The binder covers a patch of strands and loops on the molybdopterin synthase subunit MoaD from Acidiphilium, where exposed phenylalanines lie among charged and polar side chains. It is a 94-residue minibinder that meets this surface with its first two helices and the loop between them. Every structure and effect described here comes from computer prediction rather than measurement.

Target sequence: MKILYFAWLRERIGHAEDTIDPPDSVTTIGEMTEYLAGLSPAHQRAFANRDAIKTALDQVFAPPETPLGDARELAYFPPFTGG

Starting binder sequence: SAYEKFVEKQVKELEEGTNFQPDLIIAYYKIIVKQGQHMGASKKAIRKGAEKFVEAVANHPEVPKETKRELAEFVKNYKGIKVDEKVADKLLNQ

Structure prediction before any mutation:
């Protein structure tokens, strides 16, 4: 699965995308976010206030409880307001 | 409609925002189109939604000219929807 980071998320993490083959225990957007937050200190810091970050599966906005299913990409959108 | 309300919410968030990096604005434009397709909105409704977002960016006093230019280039080449060129050109005439 391709993970996309935009704007200040991209800047904080230091790159625009990751390629992740999630473990079987990671099945929802929220669980993937927790997994990604653990990848590095930069990821942990970028996701520290994740309530403000929107997520999209295959370019459709979806809430954290949404199953990943067979989605090809998961994108993280910081808000237009603040950071 | 639910799609029109979705688009209005994205436009309102843009209008109230201060974070206008080009990658973010272009990604939202793609979402406007894809969300409409996902919701079963007509091609005409999706084009209107896309054009509404483009106009909001074009008219925004704090979006940098270079960001407007980058969106215009993307919009004119994007195959997901065909918007009126006059609307896209508003990004360049600000």
């Amino acid at each position: 699965m391709k993970i996309l980071y935009f704007a200040w998320l991209r800047e904080r993490i230091g790159h625009a995308e990751d390629t992740i083959d999630p473990p079987d225990s990671v099945t929802t957007i929220g669980e993937m976010t927790e997994y990604l937050a653990g990848l590095s200190p930069a990821h942990q810091r970028a996701f520290a206030n994740r309530d403000a970050i929107k997520t999209a599966l295959d370019q459709v906005f979806a809430p954290p409880e949404t199953p990943l299913g067979d989605a090809r990409e998961l994108a993280y959108f910081p808000p237009f307001t603040g950071g | 409609s639910a799609y029109e309300k979705f688009v209005e919410k994205q436009v309102k968030e843009l209008e109230e925002g201060t974070n206008f990096q080009p990658d973010l604005i272009i990604a939202y434009y793609k979402i406007i189109v894809k969300q409409g397709q996902h919701m079963g909105a007509s091609k005409k409704a999706i084009r209107k939604g896309a054009e509404k977002f483009v106009e909001a960016v074009a008219n925004h006093p704090e979006v940098p000219k270079e960001t407007k230019r980058e969106l215009a280039e993307f919009v004119k080449n994007y195959k997901g929807i065909k918007v009126d060129e006059k609307v896209a050109d508003k990004l360049l005439n600000q």

Each design makes substitutions in the working design, the best binder so far, and is compared with it.

What does L14K do in the binder's first helix, where leucine rests against target F80?

Result: The design ranks worse. Lysine still reaches F80, but binder T18 and N19 lose their backbone hydrogen bonds to it, and binder Q10 loses its bond to target K54. Despite small gains elsewhere, a charge beside this ring probably unsettles the neighboring loop.

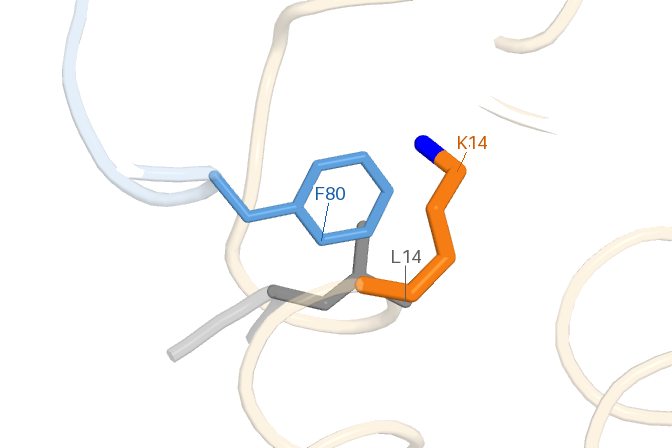
L14K beside target F80, with the old side chain in gray, the new one in orange and target residues in blue. The close-ups each come from a single predicted structure, whose polar contacts are dashed; the text goes by what most predictions agree on, which may be fewer bonds.

In the second helix, binder H38 lies against target V60. How does H38E fare?

Result: It is predicted to be harmful. Glutamate keeps the contact, so the cause is unclear, though a carboxylate may be a poorer neighbor for valine than a histidine ring.

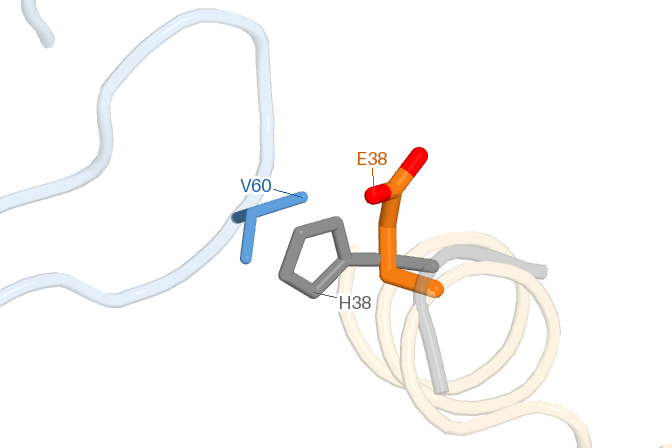
H38E beside target V60.

Binder K30 only grazes target Q59. What follows from shortening it with K30S?

Result: The substitution is predicted to be tolerated, but is not kept. Serine grazes Q59 too, suggesting that lysine's length and charge contribute little here.

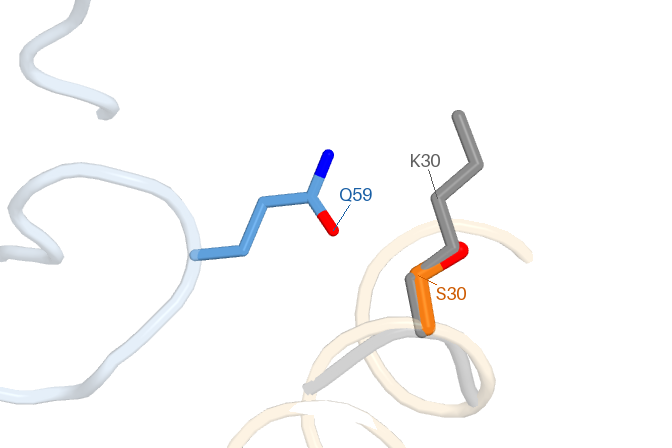
K30S beside target Q59.

Binder I31 nestles among target Q59, F61 and F77, while binder Q35 hydrogen-bonds to the backbone of F61. What happens with I31S and Q35R together?

Result: The pair is predicted to be severely damaging, and the binder can no longer be placed reliably on the target. Serine would remove hydrophobic bulk and arginine might not reproduce the backbone bond, but their effects cannot be separated.

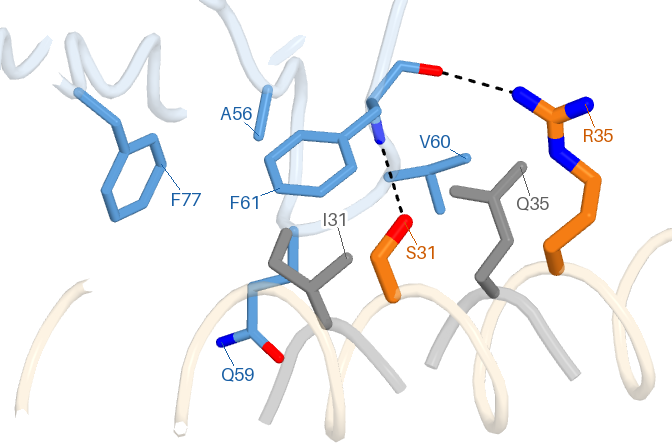
I31S and Q35R with target A56, Q59, V60, F61 and F77.

What about E16Q, which removes a charge from a binder residue that just brushes target T81?

Result: The ranking is essentially unchanged, and the working design stays as it is. Glutamine makes the same faint contact, so the charge appears unimportant.

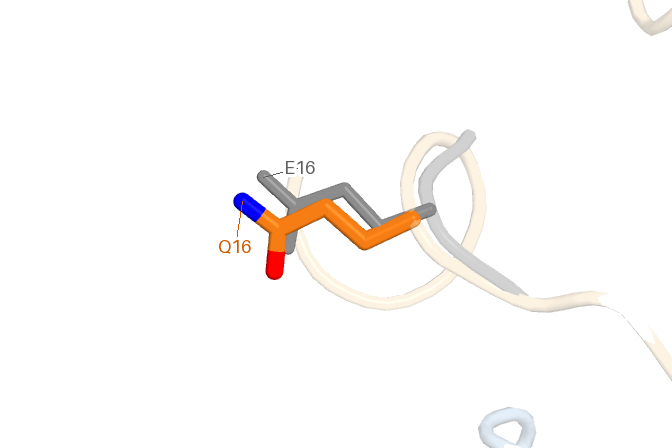
E16Q, with no target residue close enough to draw.

Binder H60 sits in a loop and has no consistent contact with the target. How does H60Q compare?

Result: It ranks better and joins the working design. Glutamine has no consistent target contact either, so the interface does not explain the gain. An effect within the binder is possible.

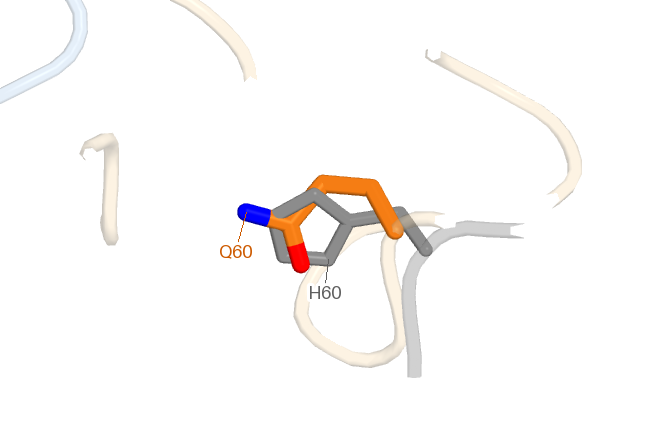
H60Q, with no target residue close enough to draw.

Binder D23, in the second helix, touches target F6, hydrogen-bonds to the backbone of target A7 and forms a salt bridge with target R10. What does D23N do?

Result: This design is predicted to bind much more weakly. Asparagine only skims F6 and makes neither polar link, and binder Q21 also loses its bond to R10. In this setting, the aspartate seems to organize a polar network that a neutral amide of similar size cannot sustain.

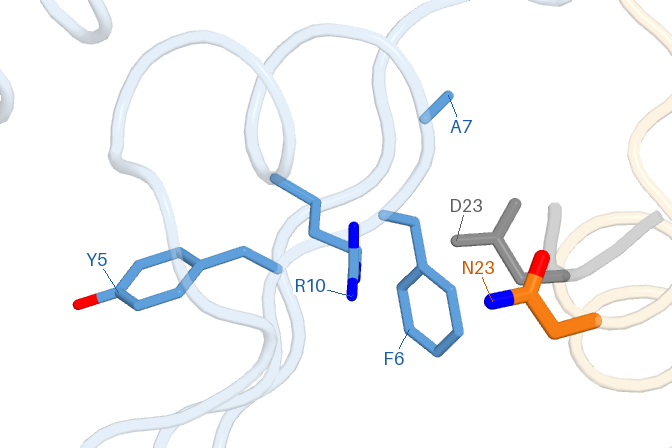
D23N with target Y5, F6, A7 and R10.

Binder I25 leans on target F80, and binder Q35 bonds to the backbone of target F61. What comes of combining I25K and Q35G?

Result: The design ranks far worse. Lysine leaves F80, glycine merely brushes target Q59, and binder Q10, F20 and L24 each lose a contact. Burying a charge or placing flexible glycine in a helix could each disturb the fold, so neither can be singled out.

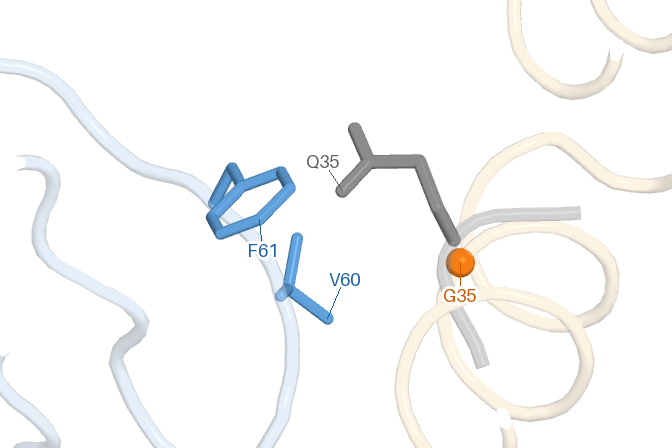
Q35G with target V60 and F61.

In the first helix, binder F6 sits against target F61, while binder E16 lightly touches target T81. How do F6N and E16A fare together?

Result: They are predicted to be very harmful. Asparagine loses F61, and binder Q35 loses its bond to that residue's backbone, while alanine still brushes T81. Since E16Q made little difference, losing the hydrophobic ring is the likelier cause, though this design does not isolate it.

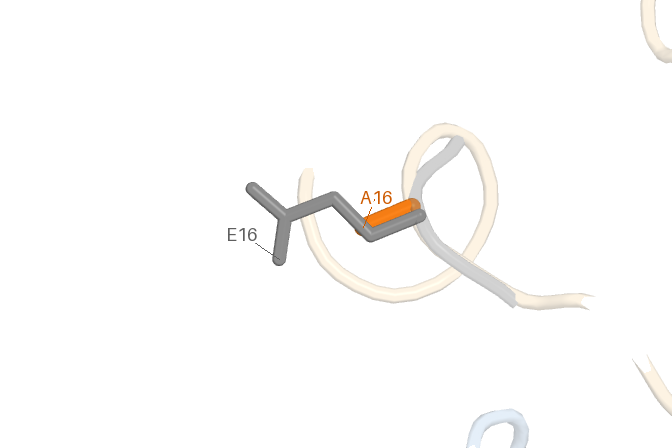
E16A, with no target residue close enough to draw.

Binder Q21, in the connecting loop, touches target A7 and hydrogen-bonds to target R10 and E11. What is the effect of Q21E?

Result: It is predicted to be damaging. Glutamate stays against A7 but loses both bonds. An amide can donate and accept hydrogen bonds, which probably suits this arrangement of opposite charges better than a carboxylate does.

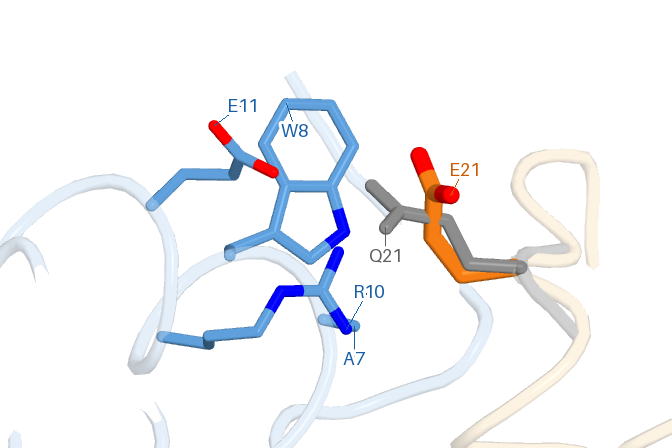
Q21E with target A7, W8, R10 and E11.

In the working design, binder Y28 contacts target K54, F61, F77 and F80, and hydrogen-bonds to K54. What happens when Y28F removes its hydroxyl?

Result: The ranking drops sharply. The ring keeps its neighbors, but the bond to K54 disappears, as does the one from binder Q10. With the ring this close to the lysine, the hydroxyl likely provides a needed polar partner.

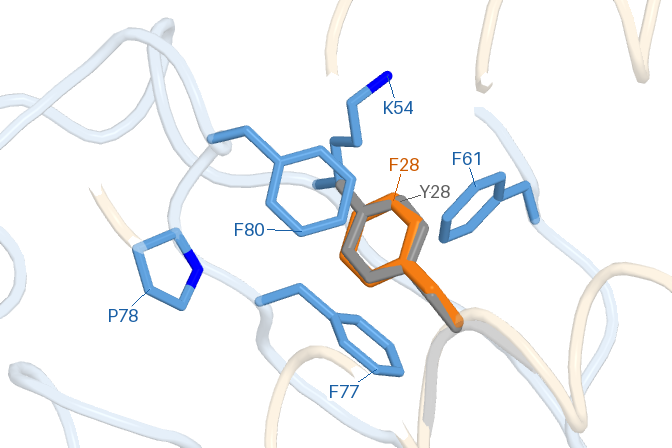
Y28F with target K54, F61, F77, P78 and F80.

Binder Q10 hydrogen-bonds to target K54, and binder D23 engages target F6, A7 and R10. What do Q10W and D23Y do together?

Result: The combination is predicted to be highly damaging, and no dependable bound arrangement emerges. Large rings may crowd these sites while displacing their polar links, but the share of each substitution is unknown.

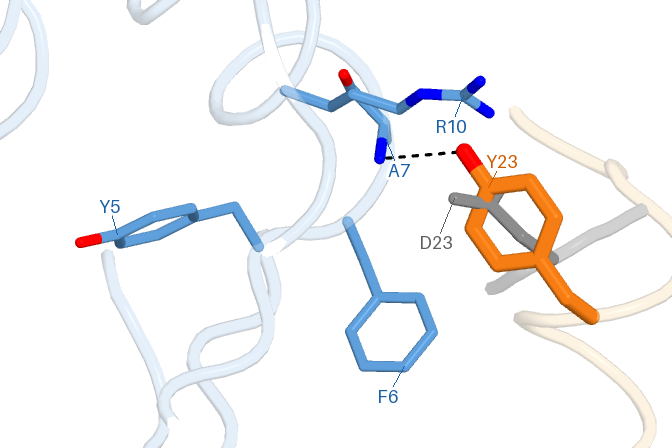
D23Y with target Y5, F6, A7 and R10.

Binder A27 faces target F6 and F77 from the second helix. What follows from enlarging it with A27L?

Result: The substitution is predicted to be advantageous and is carried forward. Leucine touches the same rings and probably fills the space between them more fully. The interface also shifts: binder Q10 trades its bond to target K54 for contact with target F61, binder E13 reaches target P79, and binder F53 reaches target F80. Binder D23 and L24 lose their links to target A7.

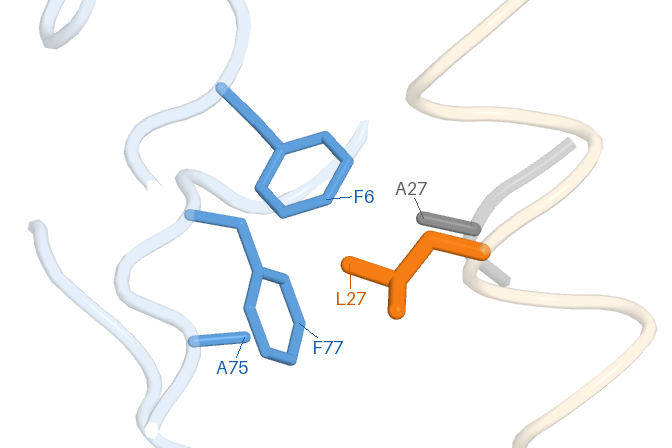
A27L with target F6, A75 and F77.

Binder D23 now touches target F6 and pairs with target R10, while binder Y28 lies against target F77 and F80 without bonding to K54. How do D23M and Y28V fare here?

Result: Together they are predicted to be harmless, though they are not adopted. Methionine keeps F6 but gives up the salt bridge, valine keeps only F80, and binder N19 and I31 gain contacts with target F80 and A56. The better packing from L27 may have reduced reliance on the polar links, or the two substitutions may compensate for each other.

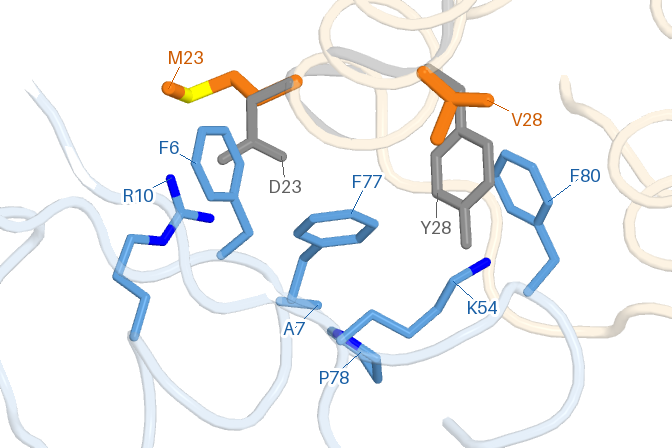
D23M and Y28V with target F6, A7, R10, K54, F77, P78 and F80.

Binder G17, in the connecting loop, only skims target F80 and T81. What does adding a methyl group with G17A do?

Result: The design is predicted to bind more weakly. Alanine settles against F80, but binder F20 loses that ring and binder E13 loses target P79. Glycine may allow a backbone shape or a close approach that alanine hinders.

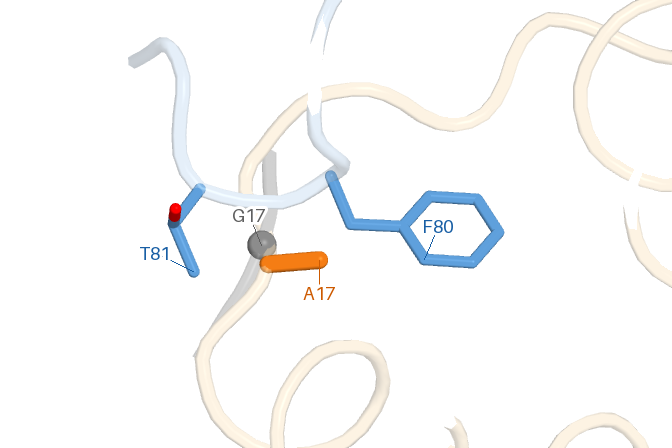
G17A with target F80 and T81.

Binder F6 contacts target F61, and binder F20 contacts target F80. How does the pair F6M and F20L compare?

Result: It is predicted to be helpful, and both substitutions enter the working design. Methionine keeps F61, while leucine only grazes F80. Binder N19 gains contact with F80 and a hydrogen bond to the backbone of target P79, although binder E13 loses P79 and binder K9 approaches the like-charged target K54. Slimmer hydrophobic side chains may let the loop settle better, but neither substitution can take the credit alone.

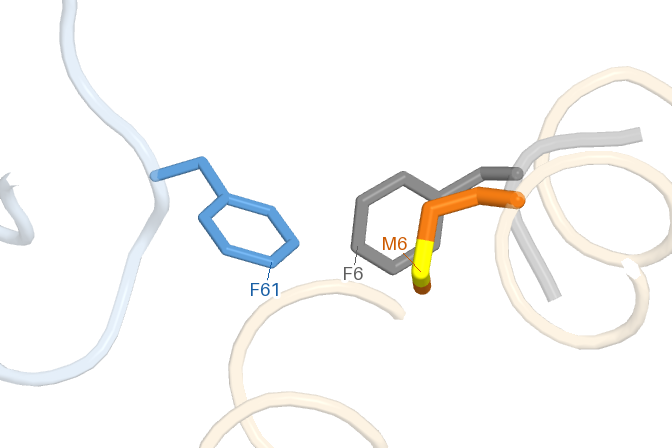
F6M beside target F61.

Binder L14 still rests against target F80. What happens with L14F?

Result: It is predicted to be tolerated and is not retained. Phenylalanine holds F80, while binder E13 and I25 lose it and binder M6 loses target F61. Taken with L14K, this suggests that the position favors a hydrophobic side chain but gains nothing from extra bulk.

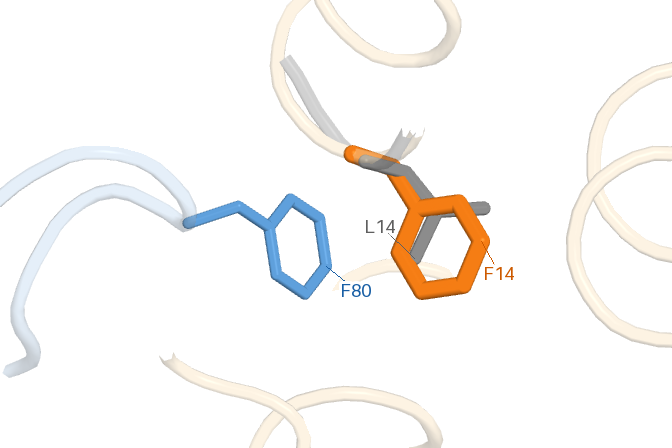
L14F beside target F80.

Binder Q21 now touches only target A7. What does Q21E do in this setting?

Result: The design ranks about the same, so glutamine stays. Glutamate keeps A7 and forms a salt bridge with target R10, but sits near the negative target E11, and binder D23 and L24 lose links to A7 that they had regained. Gains and losses plausibly cancel, and unlike before, there are no glutamine hydrogen bonds to sacrifice.

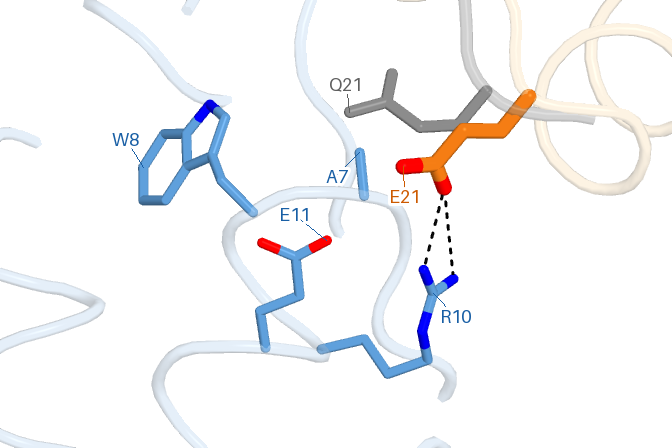
Q21E with target A7, W8, R10 and E11.

Binder L24 sits among target A7, F77, P78 and F80. What comes of L24W?

Result: The predicted effect is neutral, and leucine is retained. Tryptophan gives up F77 but reaches target F6 and G83 and hydrogen-bonds to the backbone of P78. Meanwhile, binder T18 and N19 lose their backbone bonds to F80, and N19 its bond to target P79. The larger ring seems to win contacts at the loop's expense.

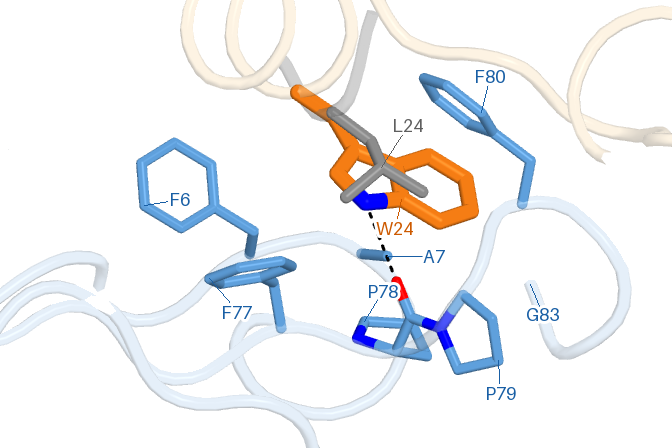
L24W with target F6, A7, F77, P78, P79, F80 and G83.

The best design overall carries F6M, F20L, A27L and H60Q. It ranks far better than the start, and its interface is predicted with confidence.

Final binder sequence: SAYEKMVEKQVKELEEGTNLQPDLIILYYKIIVKQGQHMGASKKAIRKGAEKFVEAVANQPEVPKETKRELAEFVKNYKGIKVDEKVADKLLNQ

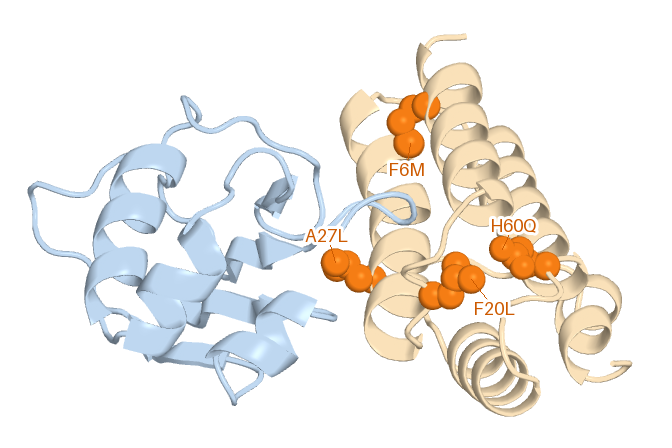
The final complex, with the target in pale blue, the binder in pale orange and side chains that differ from the start as orange spheres.

For this target, the predictions favor hydrophobic cover for its exposed phenylalanines. Leucine at binder position 27 suits target F6 and F77, with binder I31 alongside against target F61 and F77. Binder positions 14, 24 and 25 surround target F80 with nonpolar side chains, though larger rings at 14 or 24 bring no gain. At binder position 6, a hydrophobic residue covers target F61, with methionine favored in combination with L20.

Polar contacts border this patch. Binder T18 and N19 pair with the backbone of target F80, Q35 bonds to the backbone of target F61, E13 pairs with target K54, and D23 pairs with target R10. The predictions favor keeping glycine at binder position 17, histidine at 38 and, for unexplained reasons, glutamine at 60, while 16 and 30 accept modest changes.

They disfavor lysine at binder position 14, glutamate at 38, and paired changes that strip hydrophobic side chains from 6, 25 or 31. Removing the charge of binder D23, the hydroxyl of Y28 or the amide of Q21 is predicted to be costly while their polar networks are intact. Some changes at those positions are tolerated once the interface has shifted, so each is best judged by the contacts it makes in the design at hand.